# Shaping an antibody around a lysine on the FixI HMA domain

A helical lysine stood in the middle of the modelled antibody site on the HMA domain of nitrogen fixation protein FixI from Bradyrhizobium diazoefficiens. The binder was an antibody Fv, numbered here sequentially along each chain rather than by an antibody scheme. Every structure and binding outcome was predicted from a modelled interface, not measured.

Target sequence: KHIDLAVEGVHCAGCMAKIERGLSAIPDVTLARVNLTDRRVALEWKAGTLDPGRFIDRLEELGYKAY

Starting heavy and light chains: VH: QVQLVQSGAEVKKPGSSVKVSCKASGGNFRNSDISWVRQAPGQGLEWMGGIMPLIDETNYAQKFQGRVTITADESTSTAYMELSSLRSEDTAVYYCARESIPSGYSFDIWGQGTMVTVSS VL: DIQMTQSPSTLSASVGDRVTITCRASRDVSNDLAWYQQKPGKAPKLLIYLASNLQSGVPSRFSGSGSGTEFTLTISSLQPDDFATYYCQQVDYNLTFTFGGGTKVEIK

Predicted complex (target, then binder):
């Protein structure tokens, strides 16, 4: 399964690193990649009980707004 | 609103270890990264390492790899920095600093500093 | 770790002077650079983040510019409160931080 989220406030490599590490720490996430040019994050995860709302919640915990 | 309060000054002998605490108040501790920065007398600022409590991840400056351990206790909202195998050149003020800006690239909240003196 | 070279190490200036401090990174850091002011016995204070953004509460006479490997902090008209030591600081993708060696601004 995959989703692309738009993320506000992604301006730098440090931002990219925090988002990728914070999302990858969620169980069953297999890919988290930030595109700084597009200000989007691509996510892949194992099919199951994981709800995409959890990614939005984690991004907000890291201080970023997503949709 | 976020404040960082550090433990008091310490005098240590060479070869020993020191553990400095940094208690956070205000804000959400789990969502705030803590870094440790030291400053020897008359010298510049030197980043030692930091922790992301949200995911329990640490990063260390290459110079301090193997001698520094940074931890966090979410139940007490306290971060710790332990530096081992102390030498006289480790005499410095040790600051904790925290990102209040979620971008992860600047320190706008600093503790008051902890003087650690290493002498025989 | 990235090396940050800051110049000059010491600068003498008078009130009203335009002051420029330079920071050079050993490799491209994009805009991941901050500037701090520190007075003796005090913790550093954030002035500029993301190379050019003014931190809340910092006077507008402070400005930052640059990207990549070359950055400047400018004080357009030096005030008595501005005699201090200034540090640049970067963060990289590995979430490691490096400070420049500092620039002490002294009264002429």
């Amino acid at each position: 399964k995959h989703i692309d989220l738009a993320v506000e406030g992604v301006h730098c490599a440090g931002c990219m690193a925090k988002i990728e590490r914070g999302l990858s720490a969620i169980p069953d996430v297999t890919l988290a990649r930030v595109n700084l040019t597009d200000r989007r994050v691509a996510l892949e995860w194992k099919a199951g009980t994981l709800d995409p709302g959890r990614f939005i919640d984690r991004l907000e915990e890291l201080g970023y707004k997503a949709y | 609103q976020v404040q960082l309060v550090q433990s008091g000054a310490e005098v240590k002998k060479p070869g020993s270890s020191v553990k400095v605490s940094c208690k956070a108040s205000g804000g959400n501790f789990r969502n705030s990264d803590i870094s440790w920065v030291r400053q020897a007398p008359g010298q510049g600022l030197e980043w030692m390492g930091g922790i992301m409590p949200l995911i329990d991840e640490t990063n260390y400056a290459q110079k301090f790899q193997g001698r520094v351990t940074i931890t966090a206790d979410e139940s007490t909202s306290t971060a710790y920095m332990e530096l081992s195998s102390l030498r006289s050149e480790d005499t410095a003020v040790y600051y904790c600093a925290r990102e209040s800006i979620p971008s992860g690239y600047s320190f706008d909240i600093w503790g008051q500093g902890t003087m650690v003196t290493v002498s025989s | 770790d990235i090396q940050m070279t800051q110049s000059p190490s010491t600068l003498s200036a008078s009130v009203g002077d335009r002051v420029t401090i330079t920071c050079r990174a050993s490799r491209d850091v994009s805009n991941d650079l901050a500037w701090y002011q520190q007075k003796p016995g005090k913790a550093p204070k954030l002035l500029i983040y993301l190379a050019s953004n003014l931190q809340s509460g910092v006077p507008s006479r402070f400005s930052g510019s640059g990207s990549g490997t070359e950055f400047t902090l400018t004080i357009s008209s030096l005030q008595p409160d501005d005699f201090a030591t200034y540090y640049c600081q970067q963060v990289d993708y590995n979430l490691t931080f490096t400070f420049g060696g500092g620039t002490k601004v002294e009264i002429k």

That lysine, target Lys18, formed salt bridges with heavy Asp33 and Glu99. Nearby, heavy Glu57 and Asn59 engaged target Arg21, while the light chain reached the target's His11–Cys12 loop. Each design was built on the parent sequence, meaning the best one so far, and compared with it.

## The helix around target Lys18

The first design changed heavy glycine 104 to leucine and light tyrosine 93 to phenylalanine. Gly104 had no lasting target contact, whereas Tyr93 lay against target Met16 and Ala17 and hydrogen-bonded to Glu20. The mutant was expected to bind less avidly than the parent sequence. No reliable binding arrangement emerged. Losing the tyrosine hydroxyl or the flexibility of glycine could each have been responsible.

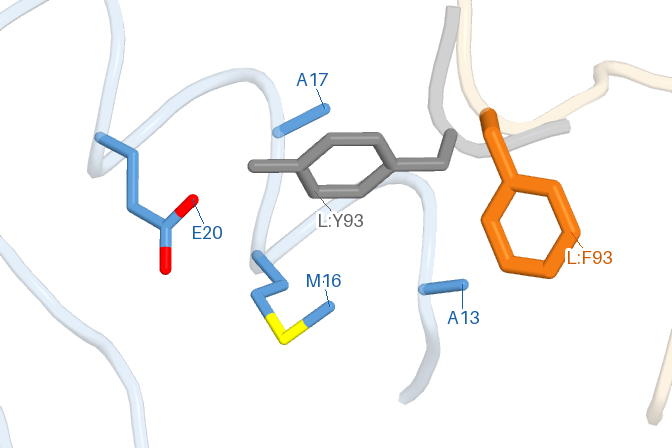
Light tyrosine 93 to phenylalanine beside target Ala13, Met16, Ala17 and Glu20, with the old side chain gray, the new one orange and target residues blue. Each close-up shows one of several predicted models, with close polar atoms joined by dashes; the text goes by what most predictions agree on, which may be fewer bonds.

Light tyrosine 93 to tryptophan came next, with heavy proline 102 to leucine. Pro102 had rested on target Gly63. After these changes, the antibody was predicted to bind more loosely. Its placement was uncertain, but tryptophan, like phenylalanine, lacks the hydroxyl that reached target Glu20, and removing proline may have relaxed the heavy CDR3 loop.

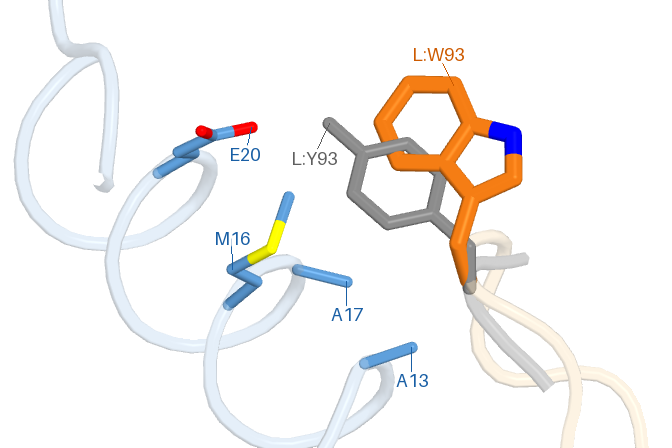
Light tyrosine 93 to tryptophan, with target Ala13, Met16, Ala17 and Glu20.

Another design paired heavy aspartate 33 to glutamate, at a salt bridge to target Lys18, with heavy glycine 104 to aspartate. Predicted affinity went down, and the model could not place the antibody with confidence. Glutamate keeps the charge but may have been too long for the bridge. Alternatively, position 104 may have needed glycine.

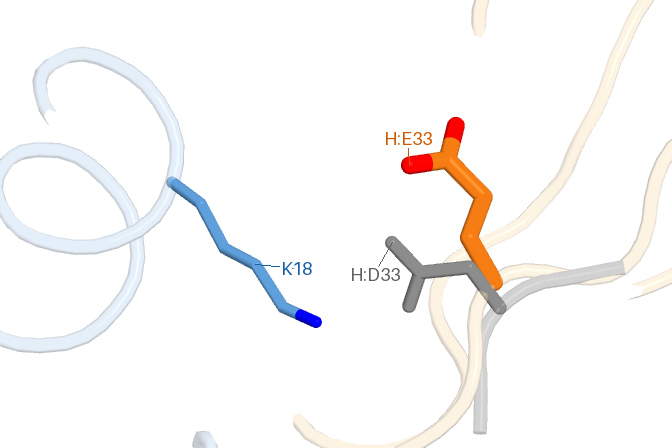
Heavy aspartate 33 to glutamate beside target Lys18.

Heavy glutamate 99 to tyrosine altered the lysine's other partner, alongside heavy serine 103 to alanine at a position without regular target contact. This mutant was expected to bind far less avidly than the parent sequence. No dependable complex was available to inspect, though replacing a carboxylate with a bulky neutral ring plausibly left the lysine's charge poorly compensated.

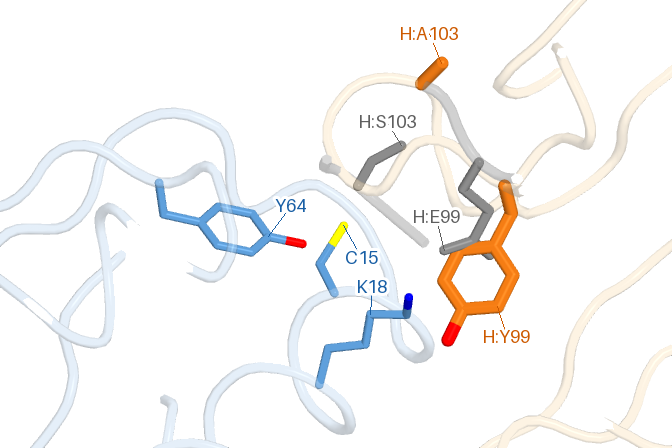
Heavy glutamate 99 to tyrosine and serine 103 to alanine, overlaid on the parent pose with target Cys15, Lys18 and Tyr64.

## The flanks at target Glu61 and Arg21

Heavy asparagine 31 to arginine was combined with light asparagine 94 to aspartate. Asn31 had leaned on target Glu61, and Asn94 had grazed target Arg21. Afterward, modelled binding was looser. Arg31 kept the packing and hydrogen-bonded to the backbone of target Glu60 and Glu61, while the backbone of Asp94 hydrogen-bonded to target Arg21. These added bonds did not explain the decline, a reminder that new contacts need not bring a net gain.

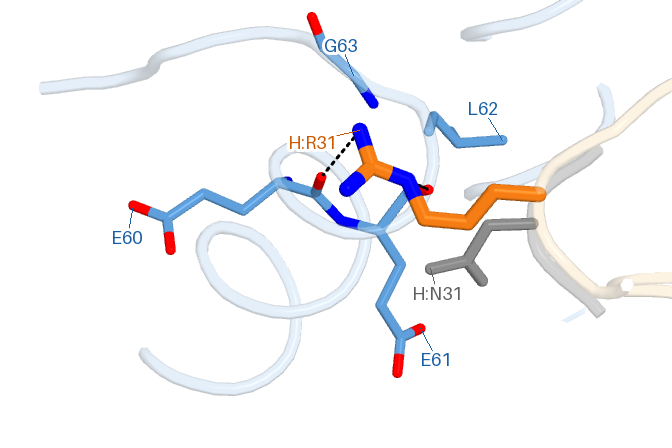
Heavy asparagine 31 to arginine, with target Glu60, Glu61, Leu62 and Gly63.

Light leucine 95 to histidine was tried alone. The leucine had nestled among target Gly14, Ala17, Lys18 and Arg21. Predicted affinity fell, with no trustworthy arrangement of the complex. Small residues and the carbon stems of lysine and arginine offer a largely nonpolar surface, which probably suited leucine better than a polar ring.

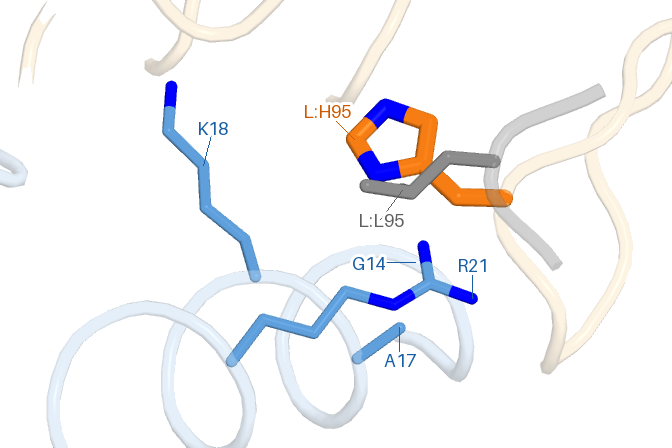
Light leucine 95 to histidine among target Gly14, Ala17, Lys18 and Arg21.

## The target's cysteines and the adjoining helix

The following design changed heavy tyrosine 105 to histidine and light leucine 50 to valine. Tyr105 had touched target Cys15, and Leu50 had covered target His11 and Cys12. The mutant was expected to bind more avidly, and both changes entered the parent sequence.

His105 fitted against target Gly14, Cys15 and Lys18 and hydrogen-bonded to the backbone of the first two. Val50 only brushed target His11. Elsewhere, light Asn31 gained a hydrogen bond to that histidine's backbone, and light Leu95 lost its packing with target Gly14. The smaller polar ring at heavy 105 offered a plausible explanation, although neither change was tested alone.

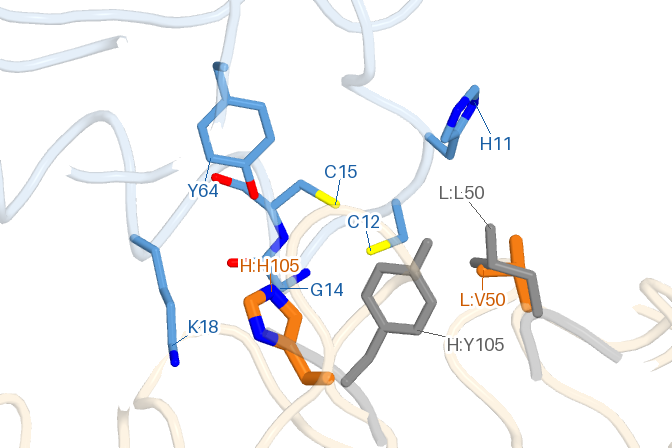
Heavy tyrosine 105 to histidine and light leucine 50 to valine, with target His11, Cys12, Gly14, Cys15, Lys18 and Tyr64.

Light asparagine 94 to valine was then paired with light leucine 95 to isoleucine. In this parent, the Asn94 backbone hydrogen-bonded to target Arg21, and Leu95 lay against target Ala17, Lys18 and Arg21. After the changes, the antibody was predicted to bind much more loosely. Its position was unresolved. Both new side chains branch close to the backbone, which may have distorted the light CDR3 loop.

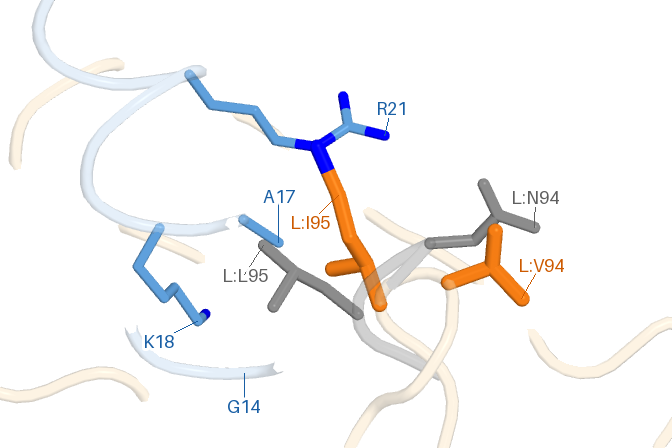
Light leucine 95 to isoleucine and asparagine 94 to valine, with target Gly14, Ala17, Lys18 and Arg21.

## The heavy loops and the edge at target His11

A single change, heavy proline 53 to isoleucine, altered a CDR2 residue with no persistent target contact. Predicted affinity went up, and Ile53 was carried forward. It made no persistent contact either, so any explanation had to be indirect. Perhaps it helped position its neighbours, heavy Leu54 against target Arg58, Glu61 and Leu62, and heavy Ile55 against target Arg21, Gly22 and Ala25.

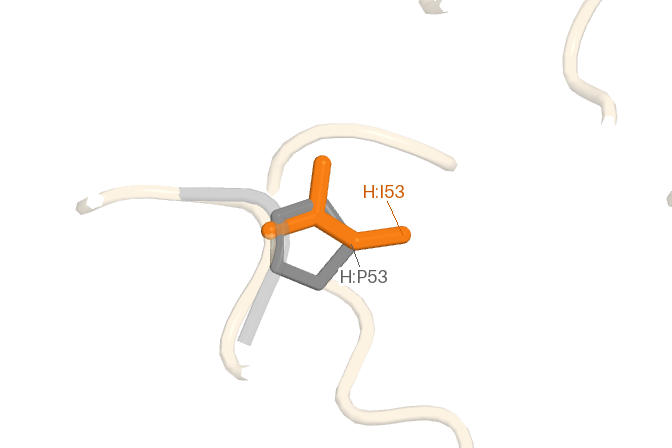
Heavy proline 53 to isoleucine, with no target residue near enough to draw.

Heavy serine 103 to proline came with light valine 50 to leucine, a return to the starting residue. Neither old side chain was consistently touching the target by then. With these changes, modelled binding was tighter, and both joined the parent sequence. Leu50 again covered target His11 and Cys12, Pro103 made no regular contact, and heavy Ile101 lost its packing against target Tyr64. Restored coverage, a stiffer heavy CDR3 or both may have helped.

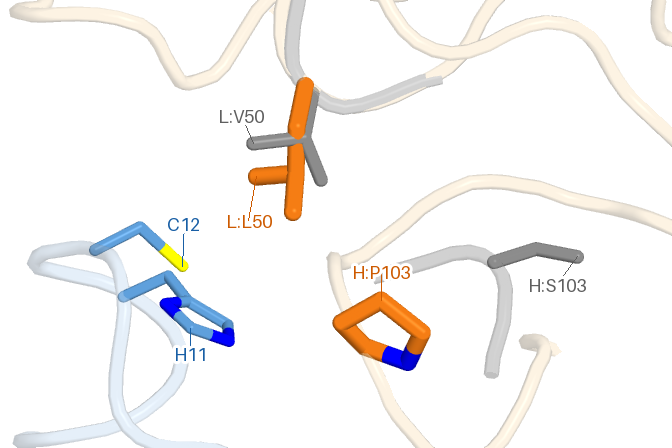
Heavy serine 103 to proline and light valine 50 to leucine, with target His11 and Cys12 and the earlier antibody overlaid on the new pose.

## The acidic residues facing target Lys18

Heavy aspartate 33 to tyrosine was tested with light aspartate 92 to tyrosine. Asp33 had pressed against target Lys18 and formed a salt bridge with it, while Asp92 had skimmed target Gly14. The mutant was expected to bind far less avidly than the parent sequence. Modelling gave no convincing complex. Loss of the charge pair was a likely cost, though either ring could also have crowded the helix.

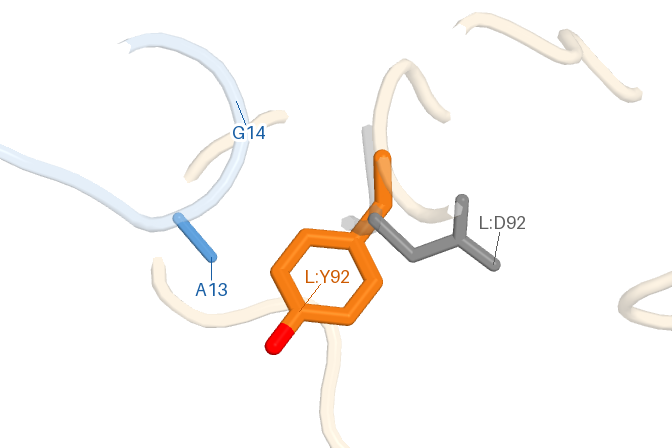
Light aspartate 92 to tyrosine near target Ala13 and Gly14.

Heavy glutamate 99 to glutamine accompanied light asparagine 94 to glutamine. Glu99 had bridged to target Lys18, and Asn94 had only just reached target Arg21. Afterward, the antibody was predicted to bind much more loosely. Gln99 no longer held any target residue, while the Gln94 backbone hydrogen-bonded to target Arg21. Because glutamine nearly matches glutamate in shape, the result suggested that charge mattered at heavy 99, though the light change may have contributed.

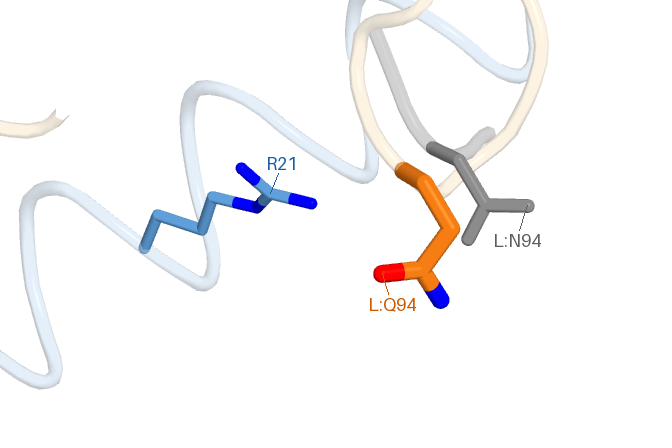
Light asparagine 94 to glutamine beside target Arg21.

## The rim near target Gly14 and Gly63

Heavy isoleucine 101 to valine was combined with light aspartate 32 to leucine. Ile101 had brushed target Gly63, while Asp32 had rested on target Cys12 and hydrogen-bonded to the Gly14 backbone. Predicted affinity dropped sharply. Val101 kept its faint contact, and Leu32 lay against target Cys12 and Ala13 without the hydrogen bond. Backbone amides at the start of a helix make good partners for a carboxylate, so burying them under leucine may have been costly.

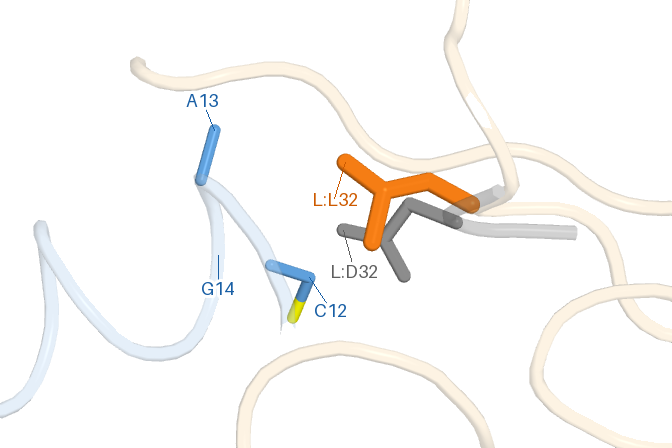
Light aspartate 32 to leucine, with target Cys12, Ala13 and Gly14.

Heavy proline 103 to leucine was paired with light asparagine 94 to glutamate. Pro103 had lacked a regular partner, and Asn94 had grazed target Arg21. This mutant was expected to bind far less avidly than the parent sequence. Leu103 found no partner, Glu94 still only grazed the arginine, and heavy Ile101 regained its packing with target Tyr64. The contacts did not account for the loss, which might have reflected altered loop shape.

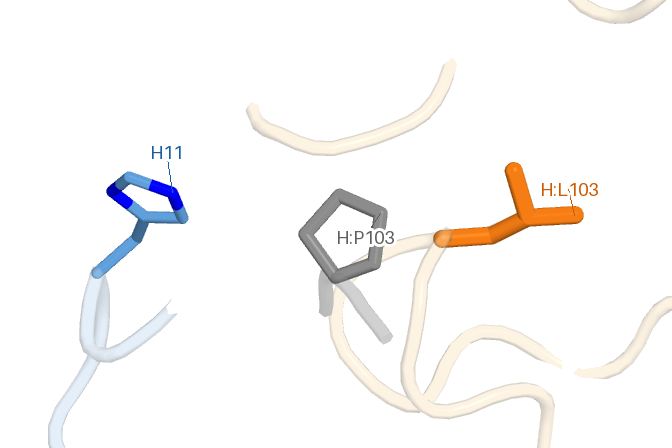
Heavy proline 103 to leucine, with target His11.

Light aspartate 92 to tryptophan replaced a residue that had skimmed target Gly14. After this change, modelled binding was looser. Trp92 made no lasting target contact, and light Leu50 lost its packing with target His11. The large ring may have shifted the light chain while offering nothing in return.

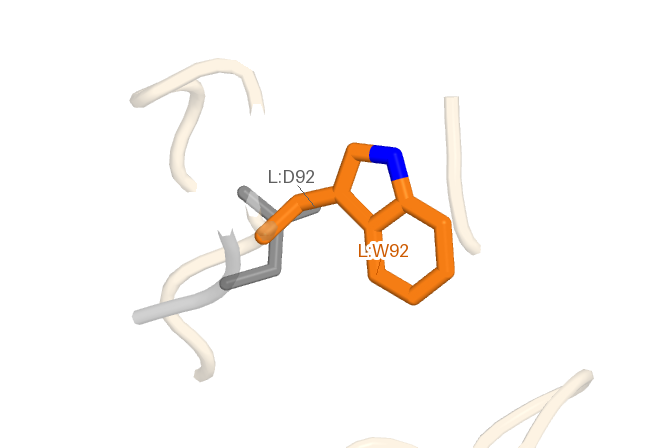
Light aspartate 92 to tryptophan, with no target residue close enough to show.

## The whole interface

The best design differed from the start by heavy proline 53 to isoleucine, serine 103 to proline and tyrosine 105 to histidine, with light Leu50 restored. It was predicted to bind far more tightly than the starting antibody, with moderate confidence in the modelled interface.

Its sequences: VH: QVQLVQSGAEVKKPGSSVKVSCKASGGNFRNSDISWVRQAPGQGLEWMGGIMILIDETNYAQKFQGRVTITADESTSTAYMELSSLRSEDTAVYYCARESIPPGHSFDIWGQGTMVTVSS VL: DIQMTQSPSTLSASVGDRVTITCRASRDVSNDLAWYQQKPGKAPKLLIYLASNLQSGVPSRFSGSGSGTEFTLTISSLQPDDFATYYCQQVDYNLTFTFGGGTKVEIK

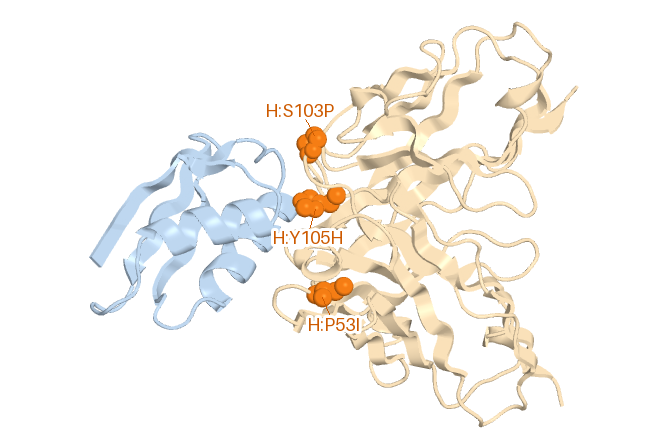
The whole final complex, with the target pale blue, the antibody pale orange and side chains that differ from the start as orange spheres.

The predictions favored surrounding target Lys18 with the acids heavy Asp33 and Glu99 and the nonpolar heavy Met52 and light Leu95. Near the target's cysteines, they favored polar side chains able to hydrogen-bond to backbone, heavy His105 and light Asp32, with light Leu50 covering the loop. Light Tyr93 supplied a ring and a hydrogen bond at target Glu20. Nonpolar heavy Leu54 and Ile55, and polar heavy Glu57 and Asn59 at target Arg21, also carried the interface but were never varied. Behind the contacts, isoleucine was favored at heavy 53 and, less certainly, proline at heavy 103.

Designs fared worse in the predictions when they altered the acids at target Lys18, replaced light Asp32, Tyr93, Asn94 or Leu95, put large rings at light 92, or replaced heavy Asn31, Pro102 or Gly104. Most of those changes came in pairs, so the clearest individual warnings were against histidine at light 95 and tryptophan at light 92.